Mutating a nanobody against a UbiC-associated domain

A phenylalanine sits in a helical patch of the target, among acidic residues and beside a β-strand. The target is a UbiC transcription regulator-associated domain-containing protein from Paraburkholderia, possibly just one domain of it. All structures and binding outcomes here are computed, not measured, and may be mistaken.

Target: MLCVRKTIWMDDAPIMHDTTYLSPDIGNEVVDEFGERFVVDALVRHSIHVTKTHLVIDAAPASAEVEEIFGIPNGYPMLRRLYRMVTSDPGITVYGVLQAPFDRLACTVDFP

Starting nanobody: EVQLVESGGGLVQPGGSLRLSCVGSGRTYGITSMGWYRQAPGQEPEFLARILKGDTLVYADSVKGRFTISRDLAKSTVYLQMDYLKPEDTAVYYCNAKLLGEPEEAWGQGTQVTVSS

A model of the two together, with the target as the first chain:
Amino acid sequence: MLCVRKTIWMDDAPIMHDTTYLSPDIGNEVVDEFGERFVVDALVRHSIHVTKTHLVIDAAPASAEVEEIFGIPNGYPMLRRLYRMVTSDPGITVYGVLQAPFDRLACTVDFP
Amino acid sequence: EVQLVESGGGLVQPGGSLRLSCVGSGRTYGITSMGWYRQAPGQEPEFLARILKGDTLVYADSVKGRFTISRDLAKSTVYLQMDYLKPEDTAVYYCNAKLLGEPEEAWGQGTQVTVSS
């Protein structure tokens, strides 16, 4: 497994932190693109498409690493999106955790 | 056109820590990512960690939680902090850099890490 960690910034402030797990079988060319774009976007550029997403939204206290990244107090409430993505390549499943301090991120859903 | 020099290796007891450094010189502005590999005697080379543009970090699962990659852009330097070292971590550790628009990667000559009681 590879572990990809990315901090997302807005206006020079960290707003989200993403930890992604996936198989090393995706190849070094795909991995190199993770610096340029989100993991899913890199997969699509290499003909690997997400076919199903399982999503859990919960809240948890921040870990020490996350506290340092965001400059927040011990145990600060975090909004988390736990995800598991099945792809068009049966050997590649993408899963991970996207986290933000509770007051920096909201989820919106539009129904048809 | 880019030279990489590793340092910080040595002998350490099990459970100990080491911090490796890799300093780049030459045309370093073309570097797109830097990383660490290791090779133990009689083993295939093993990817450990890489830092990409925007400080995206990639780790092999085998070292996540014990090894931490970081960098100092002003010094063209990448670091590997290695904690809770085990005899199995004994290897030559190599620094690697990828360059914009080039298929060839830059490699250092390696630094020996030995974990022995």

Numbering runs sequentially along each chain rather than by an antibody scheme. The binder's CDR2 pairs with the target strand at C3 and R5 and reaches the helical patch around F34, while CDR3 meets target D32. Each mutant is made from the reference, the best design so far, and compared with it. Mutations always refer to the binder.

The first mutant combines L52F and K98E. In CDR2, L52 rests against target F34 and G35, and in CDR3, K98 forms a salt bridge with target D32. Given these mutations, the binder is expected to fall far short of the reference. No reliable pose emerges. Glutamate may repel D32, and phenylalanine may crowd the helix.

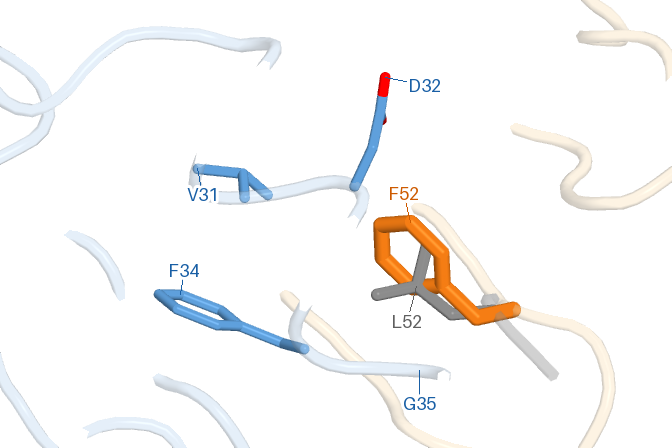
L52F overlaid on the reference pose near target V31, D32, F34 and G35, with the old side chain gray, the new one orange and target residues blue. Each close-up shows one of several predicted models, with close polar atoms joined by dashes; the discussion ignores those that don't recur across predictions.

Next come K53T and L57M, both in CDR2. K53 touches target G35 and pairs with E36, while L57 hydrogen-bonds to target R5, backbone to backbone. This mutant is predicted to bind far worse. Its placement is uncertain. Methionine could keep the backbone bond, so the lost positive charge is the likelier cause.

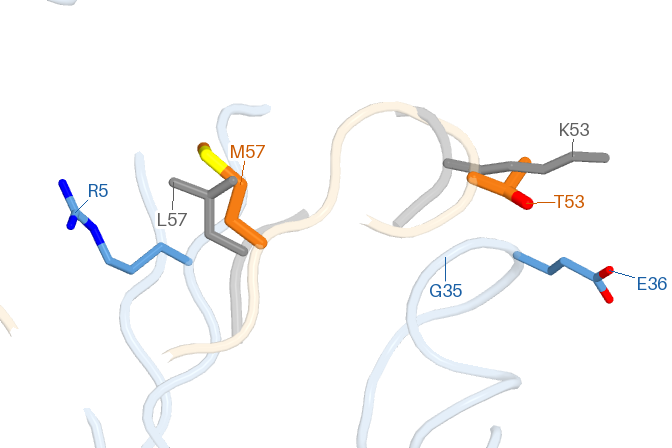
K53T and L57M with target R5, G35 and E36.

L52Q alters the leucine against target F34, and D55N changes a CDR2 aspartate that only grazes target R5. The pair appears strongly detrimental to predicted binding. The complex is poorly defined, perhaps because a polar amide suits the phenyl ring less than leucine does.

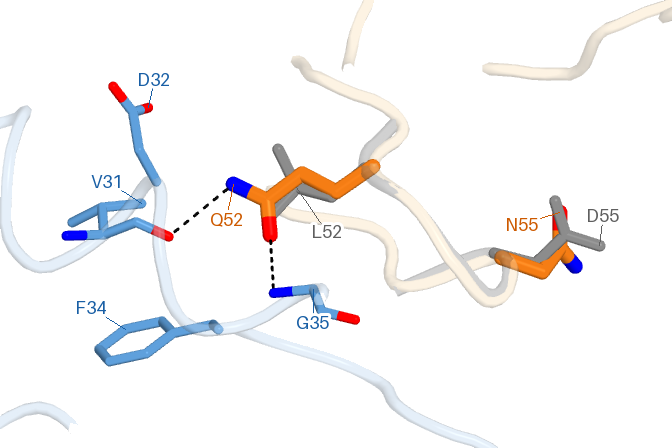
L52Q and D55N with target V31, D32, F34 and G35.

R50P, L52F, V58F and Y59N all fall in CDR2. R50 brushes target D32, L52 meets F34, V58 nestles among L2, V4 and V31, and Y59 bonds to the backbone of C3. With these, the modelled binder holds the target far less firmly. It finds no dependable position. Proline can disrupt a strand, and the added rings may not fit.

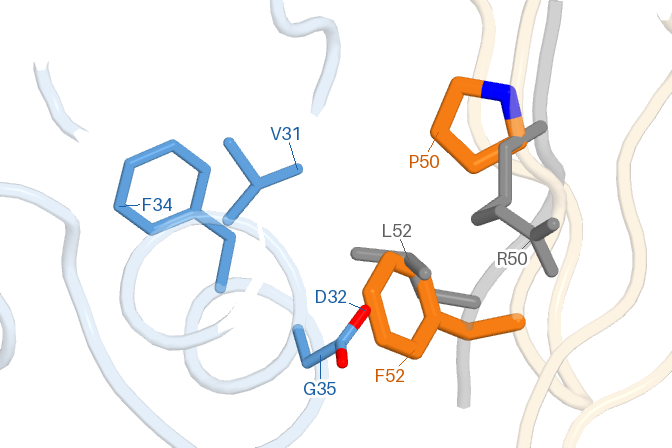
R50P and L52F overlaid on the reference pose near target V31, D32, F34 and G35.

Consider L52I with K53L, at the neighbours covering target F34, G35 and E36. They are predicted to hurt binding greatly. No pose is trustworthy. Leucine cannot form the E36 salt bridge, and isoleucine branches closer to the backbone, which may spoil the fit.

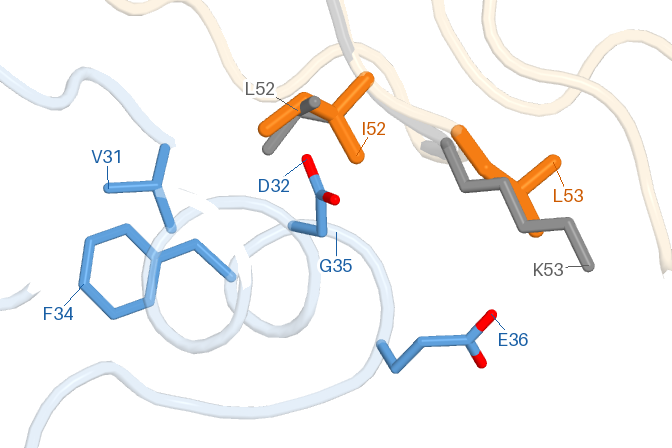
L52I and K53L overlaid on the reference pose near target F34, G35 and E36.

L52K, K53D, L57I and K98S change residues touching target F34, E36, R5 and D32, respectively. For this mutant, the computed interface binds far worse. The pose is unresolved, plausibly because the lysines serving the acidic helix are gone and an aspartate now lies near E36.

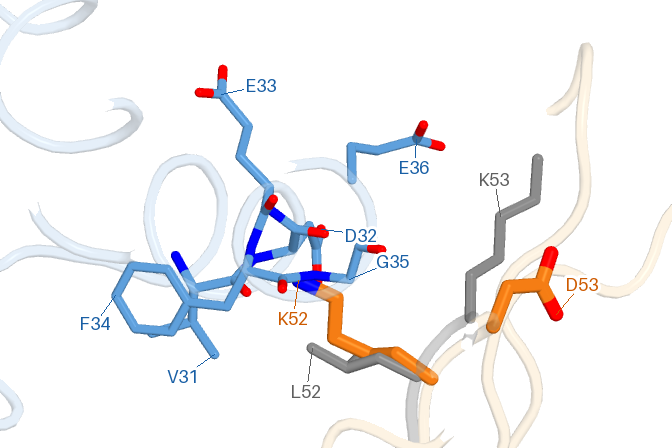
L52K and K53D overlaid on the reference pose near target D32, F34, G35 and E36.

L52E replaces the leucine on target F34, and K98F the lysine paired with target D32. The mutant is expected to trail the reference by a wide margin. It has no convincing placement. Adding a negative charge and removing a positive one probably suits this acidic surface poorly.

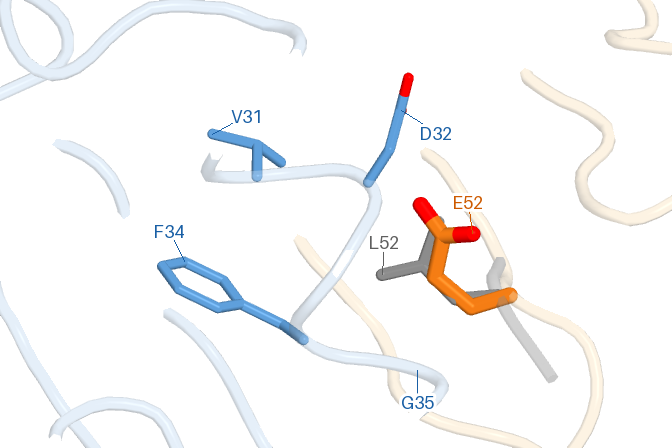
L52E overlaid on the reference pose near target V31, D32, F34 and G35.

The next mutant carries G30N, L57Y, K98R and P103G. G30 in CDR1 and P103 in CDR3 make no lasting target contact, L57 bonds to the backbone of R5, and K98 pairs with D32. Predicted binding is better, and this becomes the reference. R98 keeps the salt bridge and adds a hydrogen bond to target N28, while Y57 keeps the backbone bond. Binder D55 gains hydrogen bonds to target T7 and W9, and binder T56 now touches G35. Arginine's broad guanidinium group may help by spanning N28 and D32, though no mutation is tested alone.

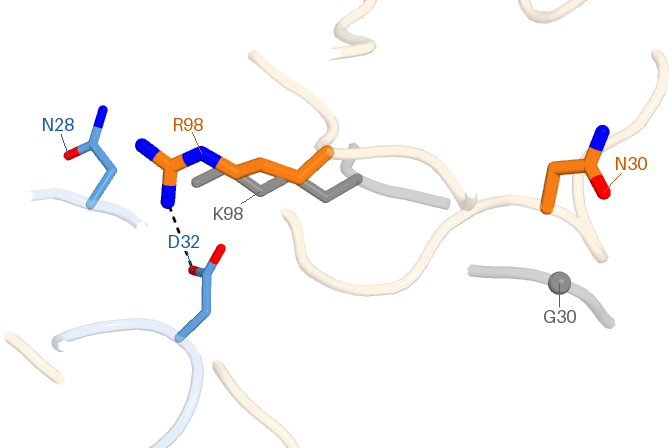
K98R and G30N with target N28 and D32.

L52I returns with V58I. L52 now lies against target D32, F34 and G35, and V58 against L2, V4 and V31. The mutations appear very harmful to modelled binding. No pose can be trusted. Both preserve hydrophobicity, so shape may matter at one or both sites.

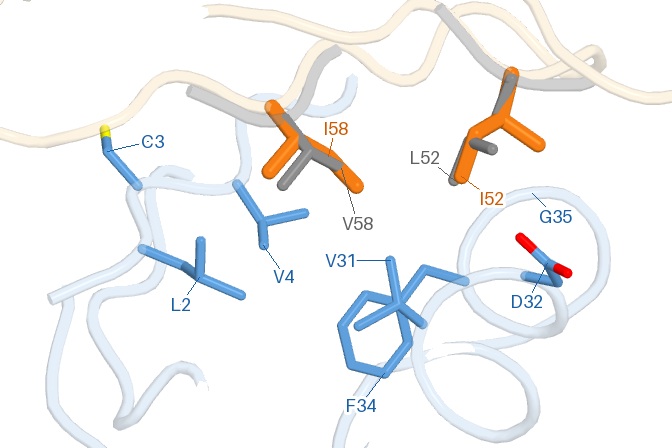
V58I and L52I with target L2, V4, V31, D32, F34 and G35.

K53R and G54N come with the reversions Y57L and G103P. K53 pairs with target E36, G54 in CDR2 skims K6, T7 and G35, Y57 bonds to R5, and G103 makes no steady contact. The binder is predicted to hold the target less firmly. N54 hydrogen-bonds to the backbone of target F34 and G35, and L57 keeps the R5 bond, but R53 forms no salt bridge. Binder D55 loses its bonds to T7 and W9, and T56 leaves F34. The new bonds apparently cannot offset the losses.

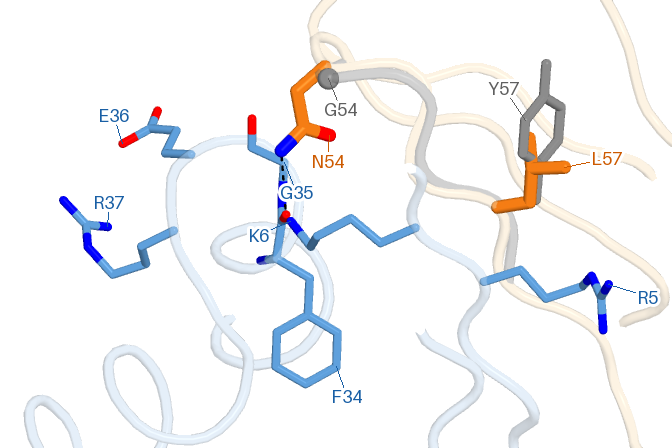
G54N and Y57L with target R5, K6, F34, G35 and E36.

Take L52I, D55R, Y57N and Y59M. L52 covers target F34, while the others bond to the target backbone at T7, R5 and C3, with D55 also reaching W9. Together they are expected to damage binding severely. The arrangement is uncertain, and the cause cannot be separated among so many changes.

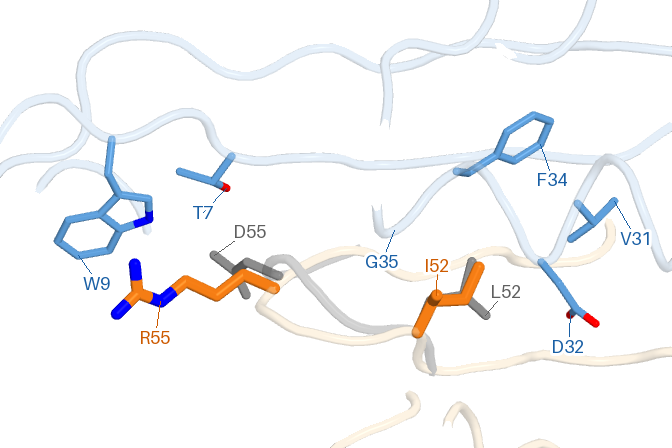
L52I and D55R with target T7, W9, D32, F34 and G35.

R50H changes a residue barely reaching target D32, and Y57D one paired with the backbone of R5. The predicted interface binds far worse. The nanobody adopts a different pose, with H50 grazing target V44 and D57 making no steady contact. Aspartate is a poor strand former and may undermine the pairing.

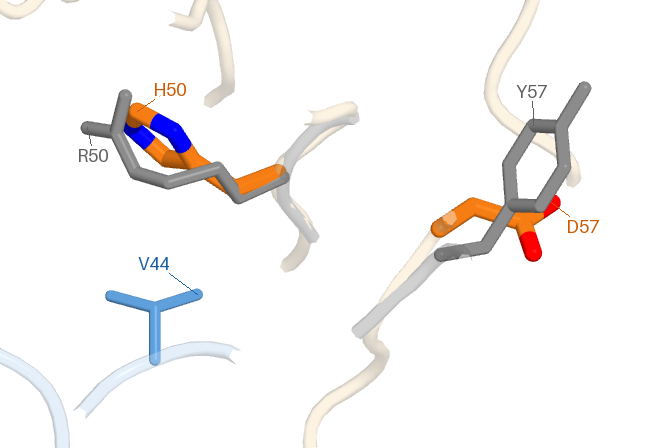
Y57D and R50H near target V44, with the old binder overlaid on the new pose.

K53N replaces the partner of target E36, and V58L enlarges the residue among target L2, V4 and V31. The mutant is expected to fall short of the reference. L58 keeps the same neighbours, while N53 offers E36 a hydrogen bond in place of the salt bridge. The lost charge is a plausible cause, though leucine may also fit less well.

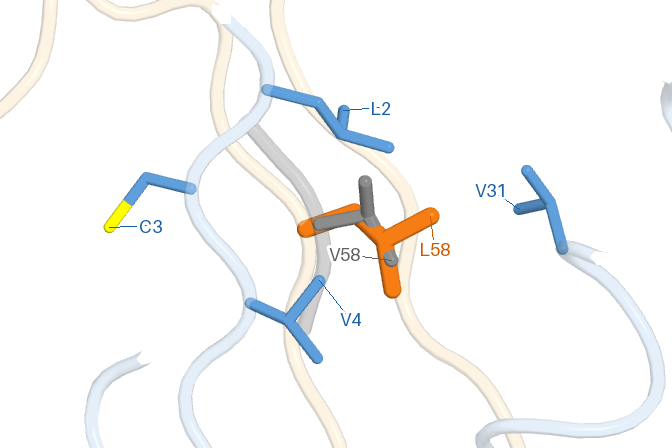
V58L with target L2, C3, V4 and V31.

R50F, L52N, Y57R and Y59I alter residues near target D32, F34, R5 and C3, respectively. Computed binding is far worse. No credible pose results. Asparagine may cover F34 poorly, and the new arginine may be repelled by target R5.

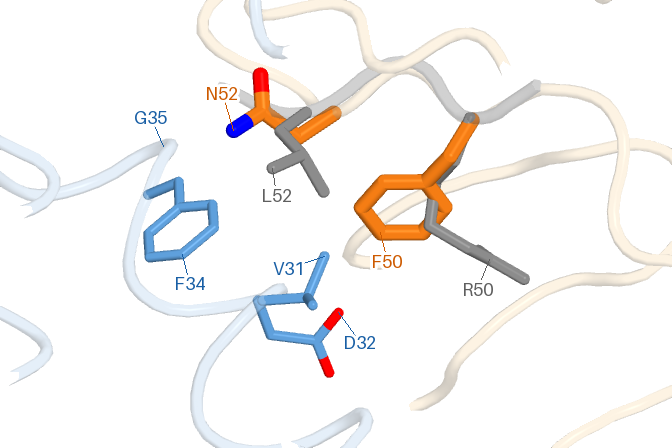
L52N and R50F overlaid on the reference pose near target V31, D32, F34 and G35.

L52Y and K53R enlarge the residues meeting target F34 and E36. They appear highly unfavourable to predicted binding. The placement is again unreliable. Tyrosine may be too bulky, and arginine already failed to pair with E36 in an earlier mutant.

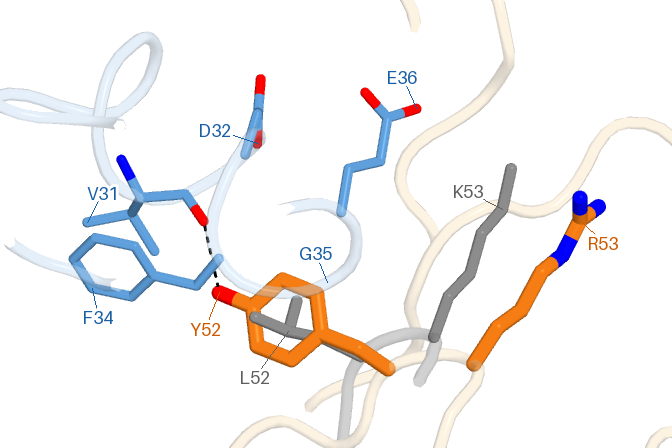
L52Y and K53R with target D32, F34, G35 and E36.

Y57L restores the original residue bonded to target R5, and L99K changes a CDR3 residue with no steady target contact. The modelled binder holds the target more firmly and becomes the reference. L57 keeps the backbone bond, and K99 makes no lasting contact. Binder S33 in CDR1 gains a hydrogen bond to target D32, while D55 loses T7 and W9, and T56 loses G35. The contacts do not clearly explain the gain, although extra positive charge might suit the acidic helix.

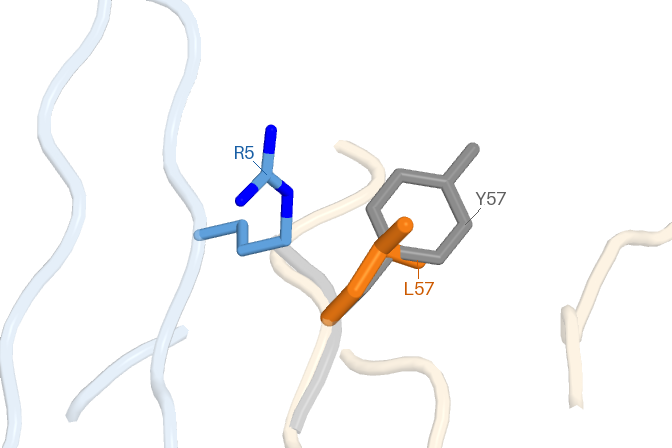
Y57L with target R5.

Now consider L52M and T56V. L52 touches target D32, F34 and G35, while T56 in CDR2 lies against K6 and F34 and hydrogen-bonds to K6. The pair is predicted to hurt binding greatly. M52 trades D32 for V31, and V56 keeps its packing but lacks the hydroxyl and loses the hydrogen bond. Binder S33 also loses its bond to D32, and K53 leaves G35. Greasy contact alone seems unable to replace these polar links.

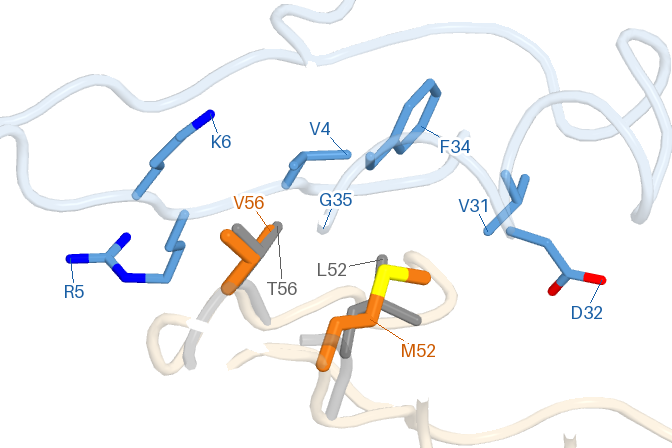
T56V and L52M with target K6, V31, D32, F34 and G35.

The best design is therefore the reference from the Y57L and L99K mutant. It differs from the start by G30N, K98R, L99K and P103G, and is predicted to bind far better, with a confidently modelled interface.

Final nanobody: EVQLVESGGGLVQPGGSLRLSCVGSGRTYNITSMGWYRQAPGQEPEFLARILKGDTLVYADSVKGRFTISRDLAKSTVYLQMDYLKPEDTAVYYCNARKLGEGEEAWGQGTQVTVSS

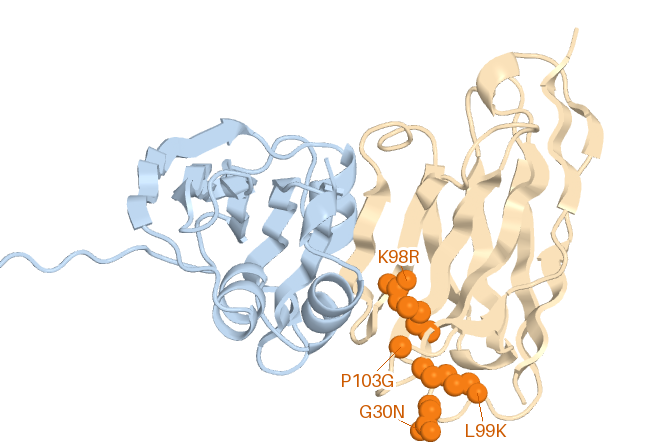
The final complex, with the target pale blue, the binder pale orange and side chains that differ from the start as orange spheres.

Against this target, the predictions favor a binder strand that pairs through its backbone, with L57, Y59 and framework D61 meeting target R5, C3 and M1. Leucine and tyrosine both support the pairing at position 57. Compact V58 covers target L2, V4 and V31, helped by framework F47 on L2, while the hydroxyl-bearing T56 serves target K6 and framework K64 bonds to target Y21.

On the helical patch, they favor leucine at 52 against F34 and G35, lysine at 53 for E36, and arginine at 98 for D32 and N28, with S33 also bonding to D32. Every mutant that replaces L52 fares far worse, although each carries other mutations too. The changes to avoid are reshaping that leucine, removing or reversing the positive charges facing the helix, and placing poor strand formers in the CDR2 strand.